A serine on a short helix, flanked by lysine and leucine, marks this binding site, with a strand to one side and a proline-rich loop nearby. The target is a peptidase A2 domain-containing protein from the candidate division Zixibacteria, and the binder is a nanobody. All structures and binding outcomes here come from computation, not experiment.

Target: MPKKLIIPYVSEQSNVFKKIKRPKLKLSIYSKYLKCWISIEDILADTGADISILPKSLGILMVGNYKNGKRYRITGLLPETATNMYLHKLSVRLADRKFKTTFAISNSNDIPPTLGRVGGLDNLDIQYKRGQKIVIHW

Starting nanobody: QVQLQESGGGLVQPGGSLRLSCIASGRTSIISAMGWFRQVPGKERTFVSGIELPGGIKYYVNSVKGRFTISRDRAKNTVYLQMNSLKPEDTAVYYCAADDTERIIFYWGQGTQVTVSS

Co-folded model of the target and the binder:
Amino acid sequence: MPKKLIIPYVSEQSNVFKKIKRPKLKLSIYSKYLKCWISIEDILADTGADISILPKSLGILMVGNYKNGKRYRITGLLPETATNMYLHKLSVRLADRKFKTTFAISNSNDIPPTLGRVGGLDNLDIQYKRGQKIVIHW
Amino acid sequence: QVQLQESGGGLVQPGGSLRLSCIASGRTSIISAMGWFRQVPGKERTFVSGIELPGGIKYYVNSVKGRFTISRDRAKNTVYLQMNSLKPEDTAVYYCAADDTERIIFYWGQGTQVTVSS
């Protein structure tokens, strides 16, 4: 039978809406630096992100000197919010499924850990159920 | 400079629980994450758990997920590790660690012994 994973959204504070629910996953990443699998709770499943993102602190935990990756400038909604990022290909595990994906490691900690589309979410069949849960098939 | 002080270690039976605490002092504004490593004599320190301070995102090595819970008290600059369902394999010196937002370094505490034995 095909495998199925049901993940309720996580409630978070929002300045505009006071309280909002967000689609967050548990994702394991293999740390090249620590040589072990590290499980990240509450990584954002963001279909609006082309690439997956790690904040600086997580990036250091995964690769150590993250600035050794290829430099990449990522632009937000406004050009003045652009930040430098550093690309690293990492092994990941979602439930029983292992794959490799590229993470842009941020030079700051003001962005949440994010699972983006290319090499990430696009590997999955995902249903978003009325702002309450996601259902993943593989 | 950042100073880290652990507490809460001890001797427990298998299946028991302990709660570790780590208080940060000094230039705590430069800390972006705190967490725990552990070390068995004769082996390297290994990652246990961490928490990102701005967003509260929690990380765990797979061998402890579901049994250990990291949390924080922002007002006290303190991070806790609730360790449930302890196993003999969890026996180690537990070190608090903090990272520096400006550099690629970790600050370390002095360690607290956790012993799980029947």

Numbering is sequential along each chain, without an antibody scheme. Initially, binder F47 and Y59 rest on hydrophobic target residues, including I38 and L61, while the backbones of binder K58 and Y60 pair with target E41 and S39. CDR1 and CDR3 reach the helix around target S57. Each candidate is compared with the template, the best design so far.

## Candidate 1: CDR1 and CDR2

Combining S to R at position 32, I to Y at position 57 and Y to N at position 59 is predicted to be severely damaging. In the template, binder S32 hydrogen-bonds to target S57 and N109, binder I57 touches target P113, and binder Y59 covers target I38, I40, L58 and L61. The candidate cannot be placed reliably, so its contacts are unknown. A small polar asparagine seems a poor cover for that hydrophobic patch, but any of the edits could be responsible. The template stays.

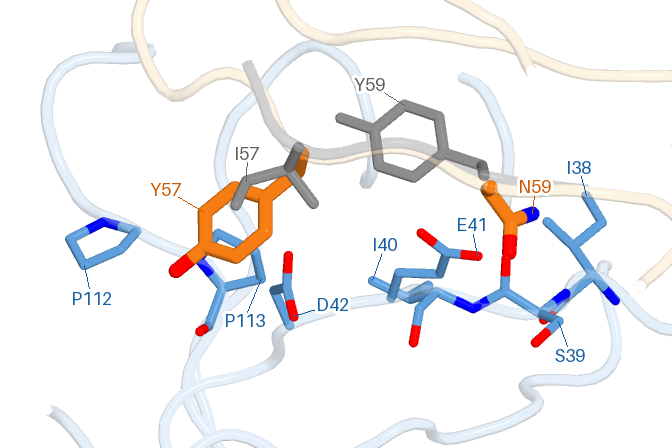
Y to N at position 59 and I to Y at position 57, overlaid on the earlier pose near target I38, I40 and P113, with old side chains gray, new ones orange and target residues blue. The close-ups each come from a single predicted structure, whose polar contacts are dashed; the description keeps to bonds found in a majority of the models.

## Candidate 2: CDR3

Together, D to N at position 99, D to L at position 100 and I to S at position 105 are predicted to be strongly advantageous. Binder residue 99 grazes target S57 before, and S57 and I60 after, while positions 100 and 105 make no lasting contact either way. Binder N62 gains a hydrogen bond to target S39. These small shifts hardly explain the gain. Removing two negative charges or changing the loop's shape might help, though no single edit can be credited. All three enter the template.

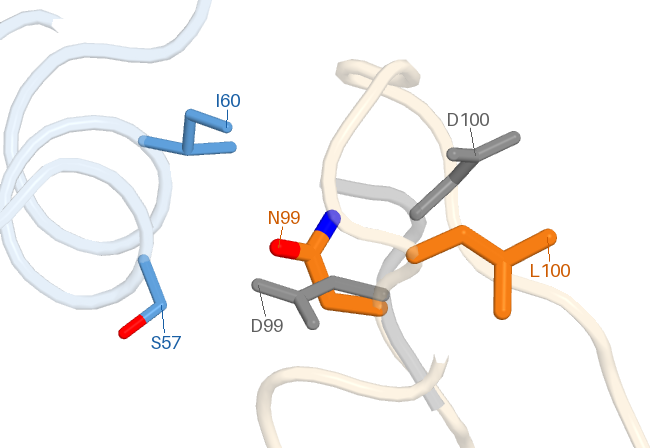
D to N at position 99 and D to L at position 100, with target S57 and I60.

## Candidate 3: position 106

F to I at position 106 is predicted to be damaging. The binder's CDR3 phenylalanine lies against target Y33, and the shorter isoleucine loses that contact. Binder I104 also leaves target N65, although binder N62 finds a hydrogen bond to target S28. The aromatic contact probably helps hold CDR3 in place, and the template keeps F106.

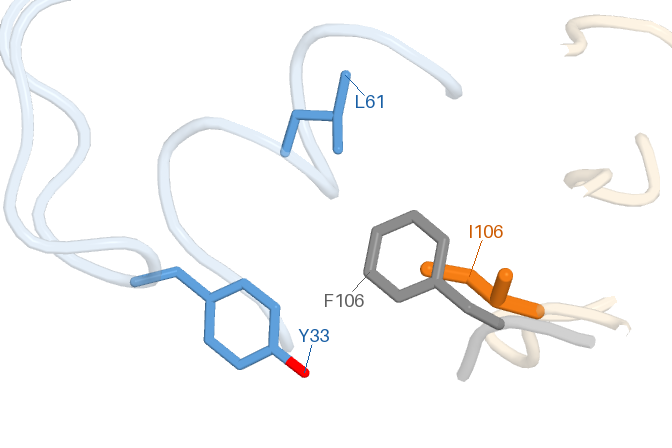
F to I at position 106, with target Y33 and L61.

## Candidate 4: position 55

The CDR2 edit G to F at position 55 is predicted to be advantageous. Glycine has no stable contact, whereas phenylalanine lies along target D110, I111 and P112. The benefit could come from covering this loop, or simply from replacing a flexible glycine. F55 joins the template.

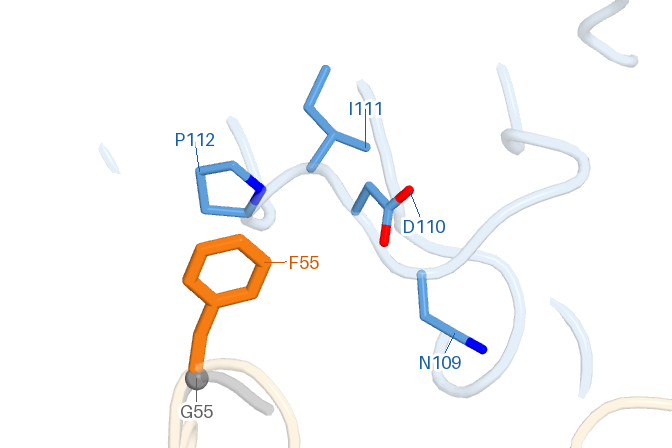
G to F at position 55, with target N109 through P112.

## Candidate 5: position 104

With I to R at position 104, the CDR3 change is predicted to be tolerated, bringing no clear gain. Binder I104 touches target I60 and N65. Arginine keeps the I60 contact, reaches target Y66 and hydrogen-bonds to target N65. Its long hydrocarbon stem can plausibly stand in for isoleucine. The template retains I104.

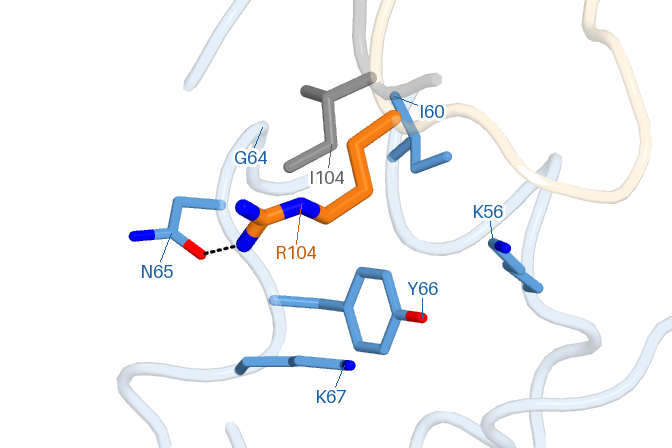
I to R at position 104, with target I60, N65 and Y66.

## Candidate 6: position 52

Changing E to F at position 52 is predicted to be advantageous. This CDR2 glutamate only brushes target S57 and N109, while phenylalanine settles against both and against target P55. Binder S32 also picks up a hydrogen bond to target S57. A neutral ring likely fills this uncharged spot better than a carboxylate, which is costly to strip of water. The template takes F52.

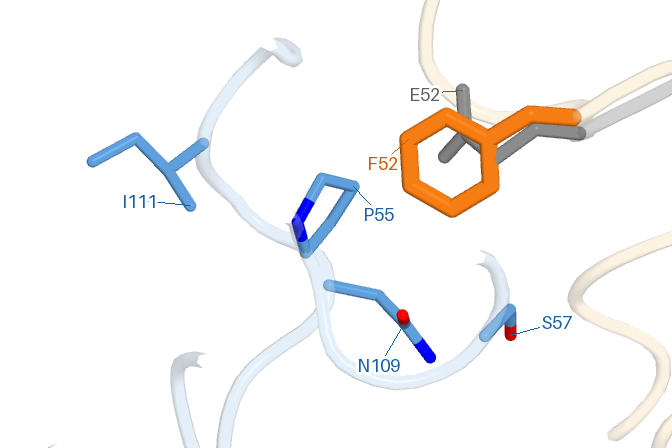
E to F at position 52, with target P55, S57 and N109.

## Candidate 7: CDR1 and CDR2

The set of A to R at position 33, F to L at position 52 and I to F at position 57 is predicted to be highly damaging. Binder A33 scarcely reaches target S57, but arginine presses against S57 and L61. Binder L52 keeps target P55 and S57 and loses N109. Binder F57 trades target D42 for P112 while keeping P113.

Elsewhere, binder F55 loses target I111 and P112, and binder K65 loses its packing against target S39, although binder N62 bonds to target S28. Arginine may crowd the helix, or the new ring may displace F55, but the edits are not separated. None is kept.

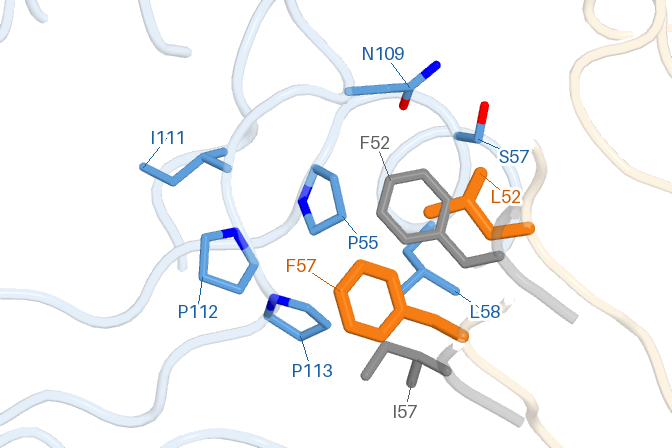
F to L at position 52 and I to F at position 57, with target P55, S57, N109, P112 and P113.

## Candidate 8: position 99

N to M at position 99 is predicted to be tolerated. In the current template, binder N99 touches and hydrogen-bonds to target S57. Methionine gives up the bond but extends to target I60 and L61, and binder F52 gains target L58. Hydrophobic contact may offset the lost polar one, and N99 stays.

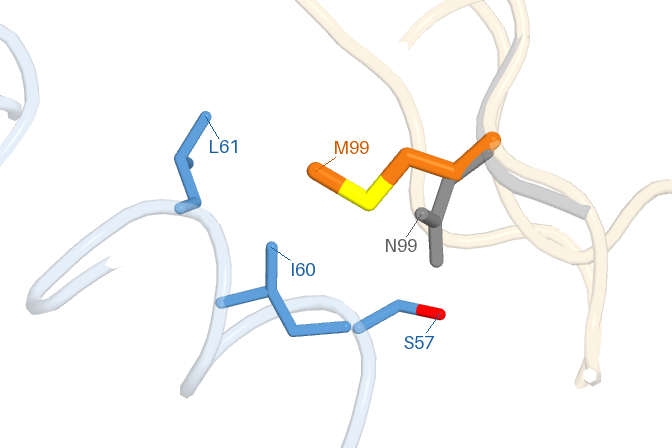
N to M at position 99, with target S57, I60 and L61.

## Candidate 9: CDR1 and CDR2

Made together, S to A at position 32, P to F at position 54 and K to R at position 58 are predicted to be neutral. Binder A32 loses serine's hydrogen bond to target S57. Binder F54 rests on target N109 and D110, where proline barely reaches N109. Binder R58 keeps the backbone bond to target E41 and adds a salt bridge.

Binder F52 gains target L58, but binder Y60 and K65 lose their packing against target E41 and S39, respectively. Gains and losses may cancel, and the template is unchanged.

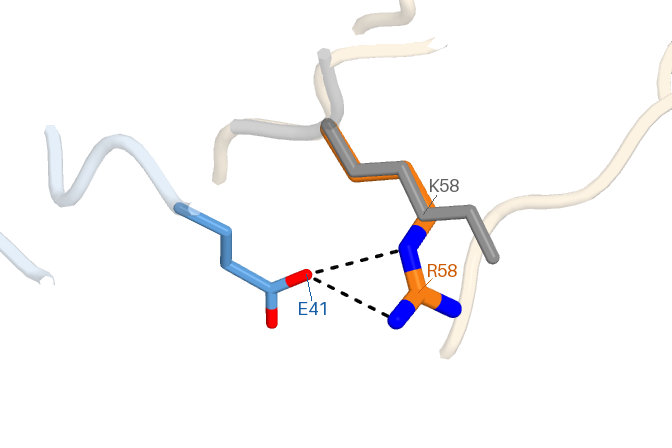
K to R at position 58, with target E41.

## Candidate 10: position 101

T to Q at position 101 is predicted to be tolerated, without improvement. Both CDR3 residues make a backbone hydrogen bond to target K56, which suggests that side-chain identity matters little. T101 remains.

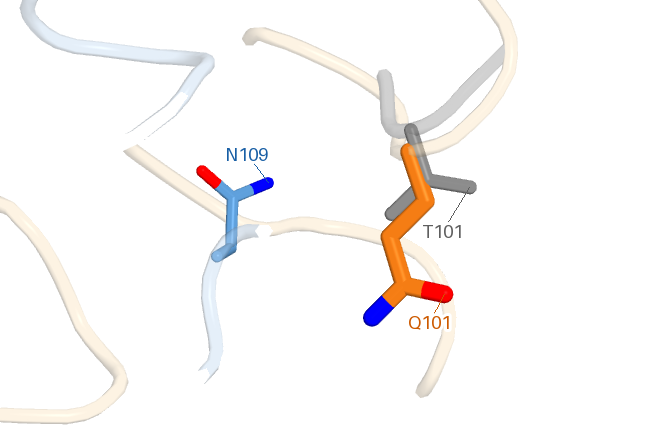
T to Q at position 101, with target N109.

## Candidate 11: CDR2 and CDR3

The combination of F to E at position 52, N to L at position 99 and T to D at position 101 is predicted to be neutral overall. Binder E52 loses target P55 and only skims S57 and N109. Binder L99 loses the hydrogen bond to target S57 but touches S57 and I60. Binder D101 keeps its backbone bond to target K56, adding a salt bridge there and a hydrogen bond to target N109. Binder S32 and I57 release target S57 and D42, respectively.

Since F52 is favored over glutamate as a single edit, the CDR3 changes may be compensating for its loss. The template stands.

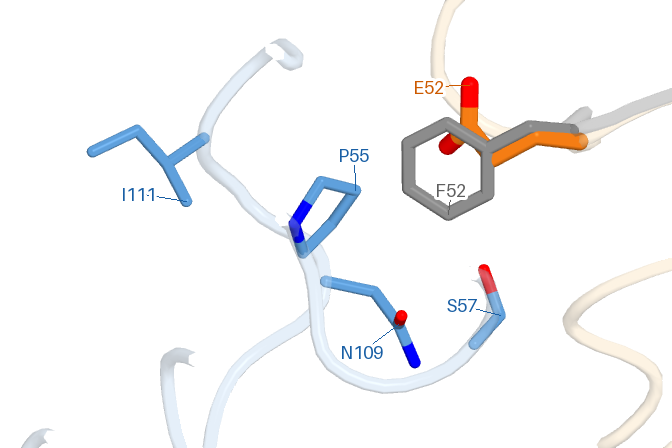
F to E at position 52, with target P55, S57 and N109.

## Candidate 12: position 55

F to N at position 55 is predicted to be tolerated. The ring's packing along target D110 to P112 gives way to faint contact with P112 and P113, and binder Y60 stops packing against target E41. The lost contacts would suggest a penalty, so the ring appears dispensable in this template. F55 is nevertheless retained.

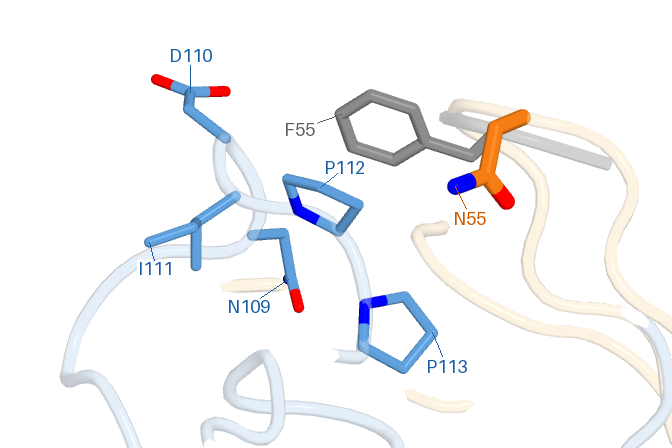
F to N at position 55, with target N109 through P113.

## Candidate 13: position 32

In CDR1, S to F at position 32 is predicted to be neutral. The binder exchanges a hydrogen bond to target S57 for ring contact with target N109, and its F52 gains target L58. There seems to be room for bulk here, but no reward, so S32 stays.

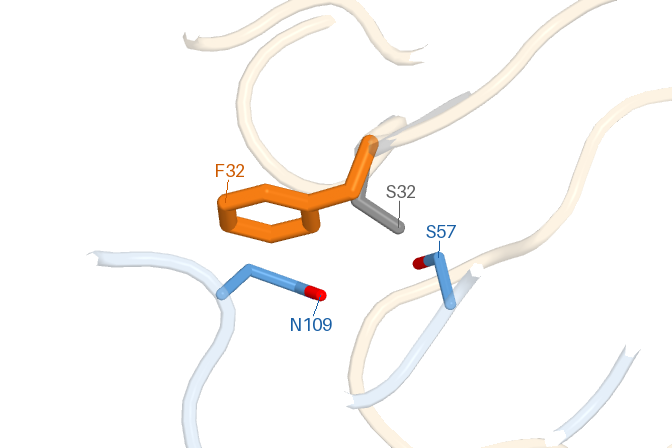
S to F at position 32, with target S57 and N109.

## Candidate 14: position 55

Substituting F to K at position 55 is predicted to be tolerated. Lysine leaves target D110 and I111 and only grazes P112, while binder I57 and Y60 lose their packing against target D42 and E41, respectively. As with asparagine, the contacts do not explain the even result. Perhaps replacing glycine matters more than the ring itself. The template keeps F55.

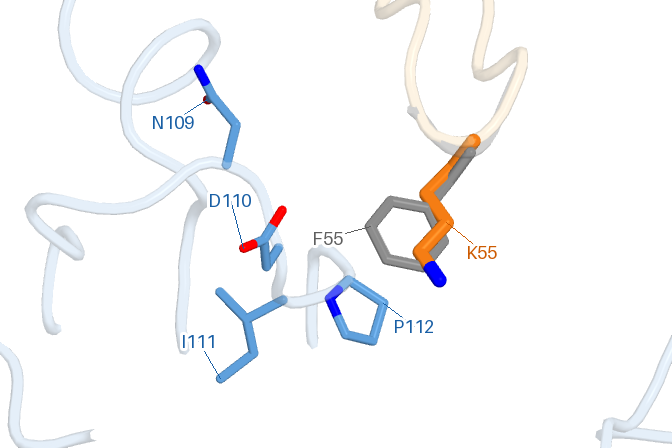
F to K at position 55, with target N109 through P112.

## Candidate 15: position 58

K to M at position 58 is predicted to be tolerated. The binder's backbone-to-backbone hydrogen bond with target E41 persists, so the positive charge looks unnecessary. K58 remains.

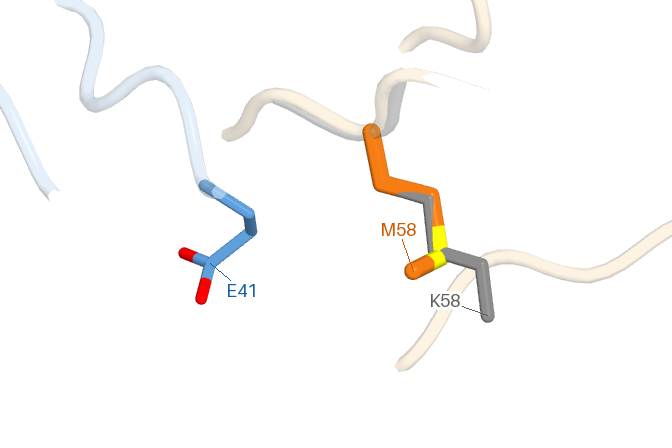
K to M at position 58, with target E41.

## What this target favors

The best design is candidate 6, which combines the CDR3 edits at positions 99, 100 and 105 with F55 and F52. It is predicted to bind far better than the start, with a confidently modelled interface.

Final nanobody: QVQLQESGGGLVQPGGSLRLSCIASGRTSIISAMGWFRQVPGKERTFVSGIFLPFGIKYYVNSVKGRFTISRDRAKNTVYLQMNSLKPEDTAVYYCAANLTERISFYWGQGTQVTVSS

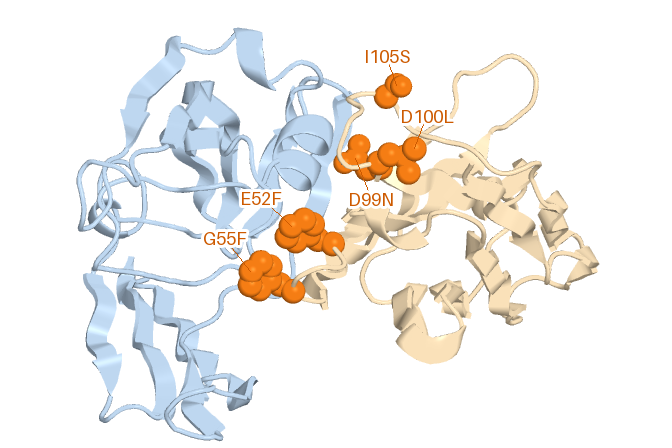
The final complex, with the target pale blue, the binder pale orange and side chains that differ from the start as orange spheres.

The modelled interface rests on hydrophobic cover and backbone pairing. Binder F47 and Y59 cover the patch around target I38 and L61, while binder residues 58, 60 and 62 pair with target E41, S39 and W37. Of these, only position 58 is tested alone, and it needs no charge.

The predictions favor aromatic side chains at binder position 52, against target P55 and S57, and position 106, against target Y33. They also favor N99, L100 and S105 as a set, with methionine acceptable at 99. Position 55 prefers phenylalanine to glycine but accepts asparagine or lysine. Positions 32, 101 and 104 allow quite different side chains, and extra contacts there bring no clear predicted benefit.

The predictions argue against isoleucine at binder position 106 and against both combinations that pair a CDR1 arginine with an aromatic residue at binder position 57. One of those also removes Y59 and the other F52, so those rings are best left in place.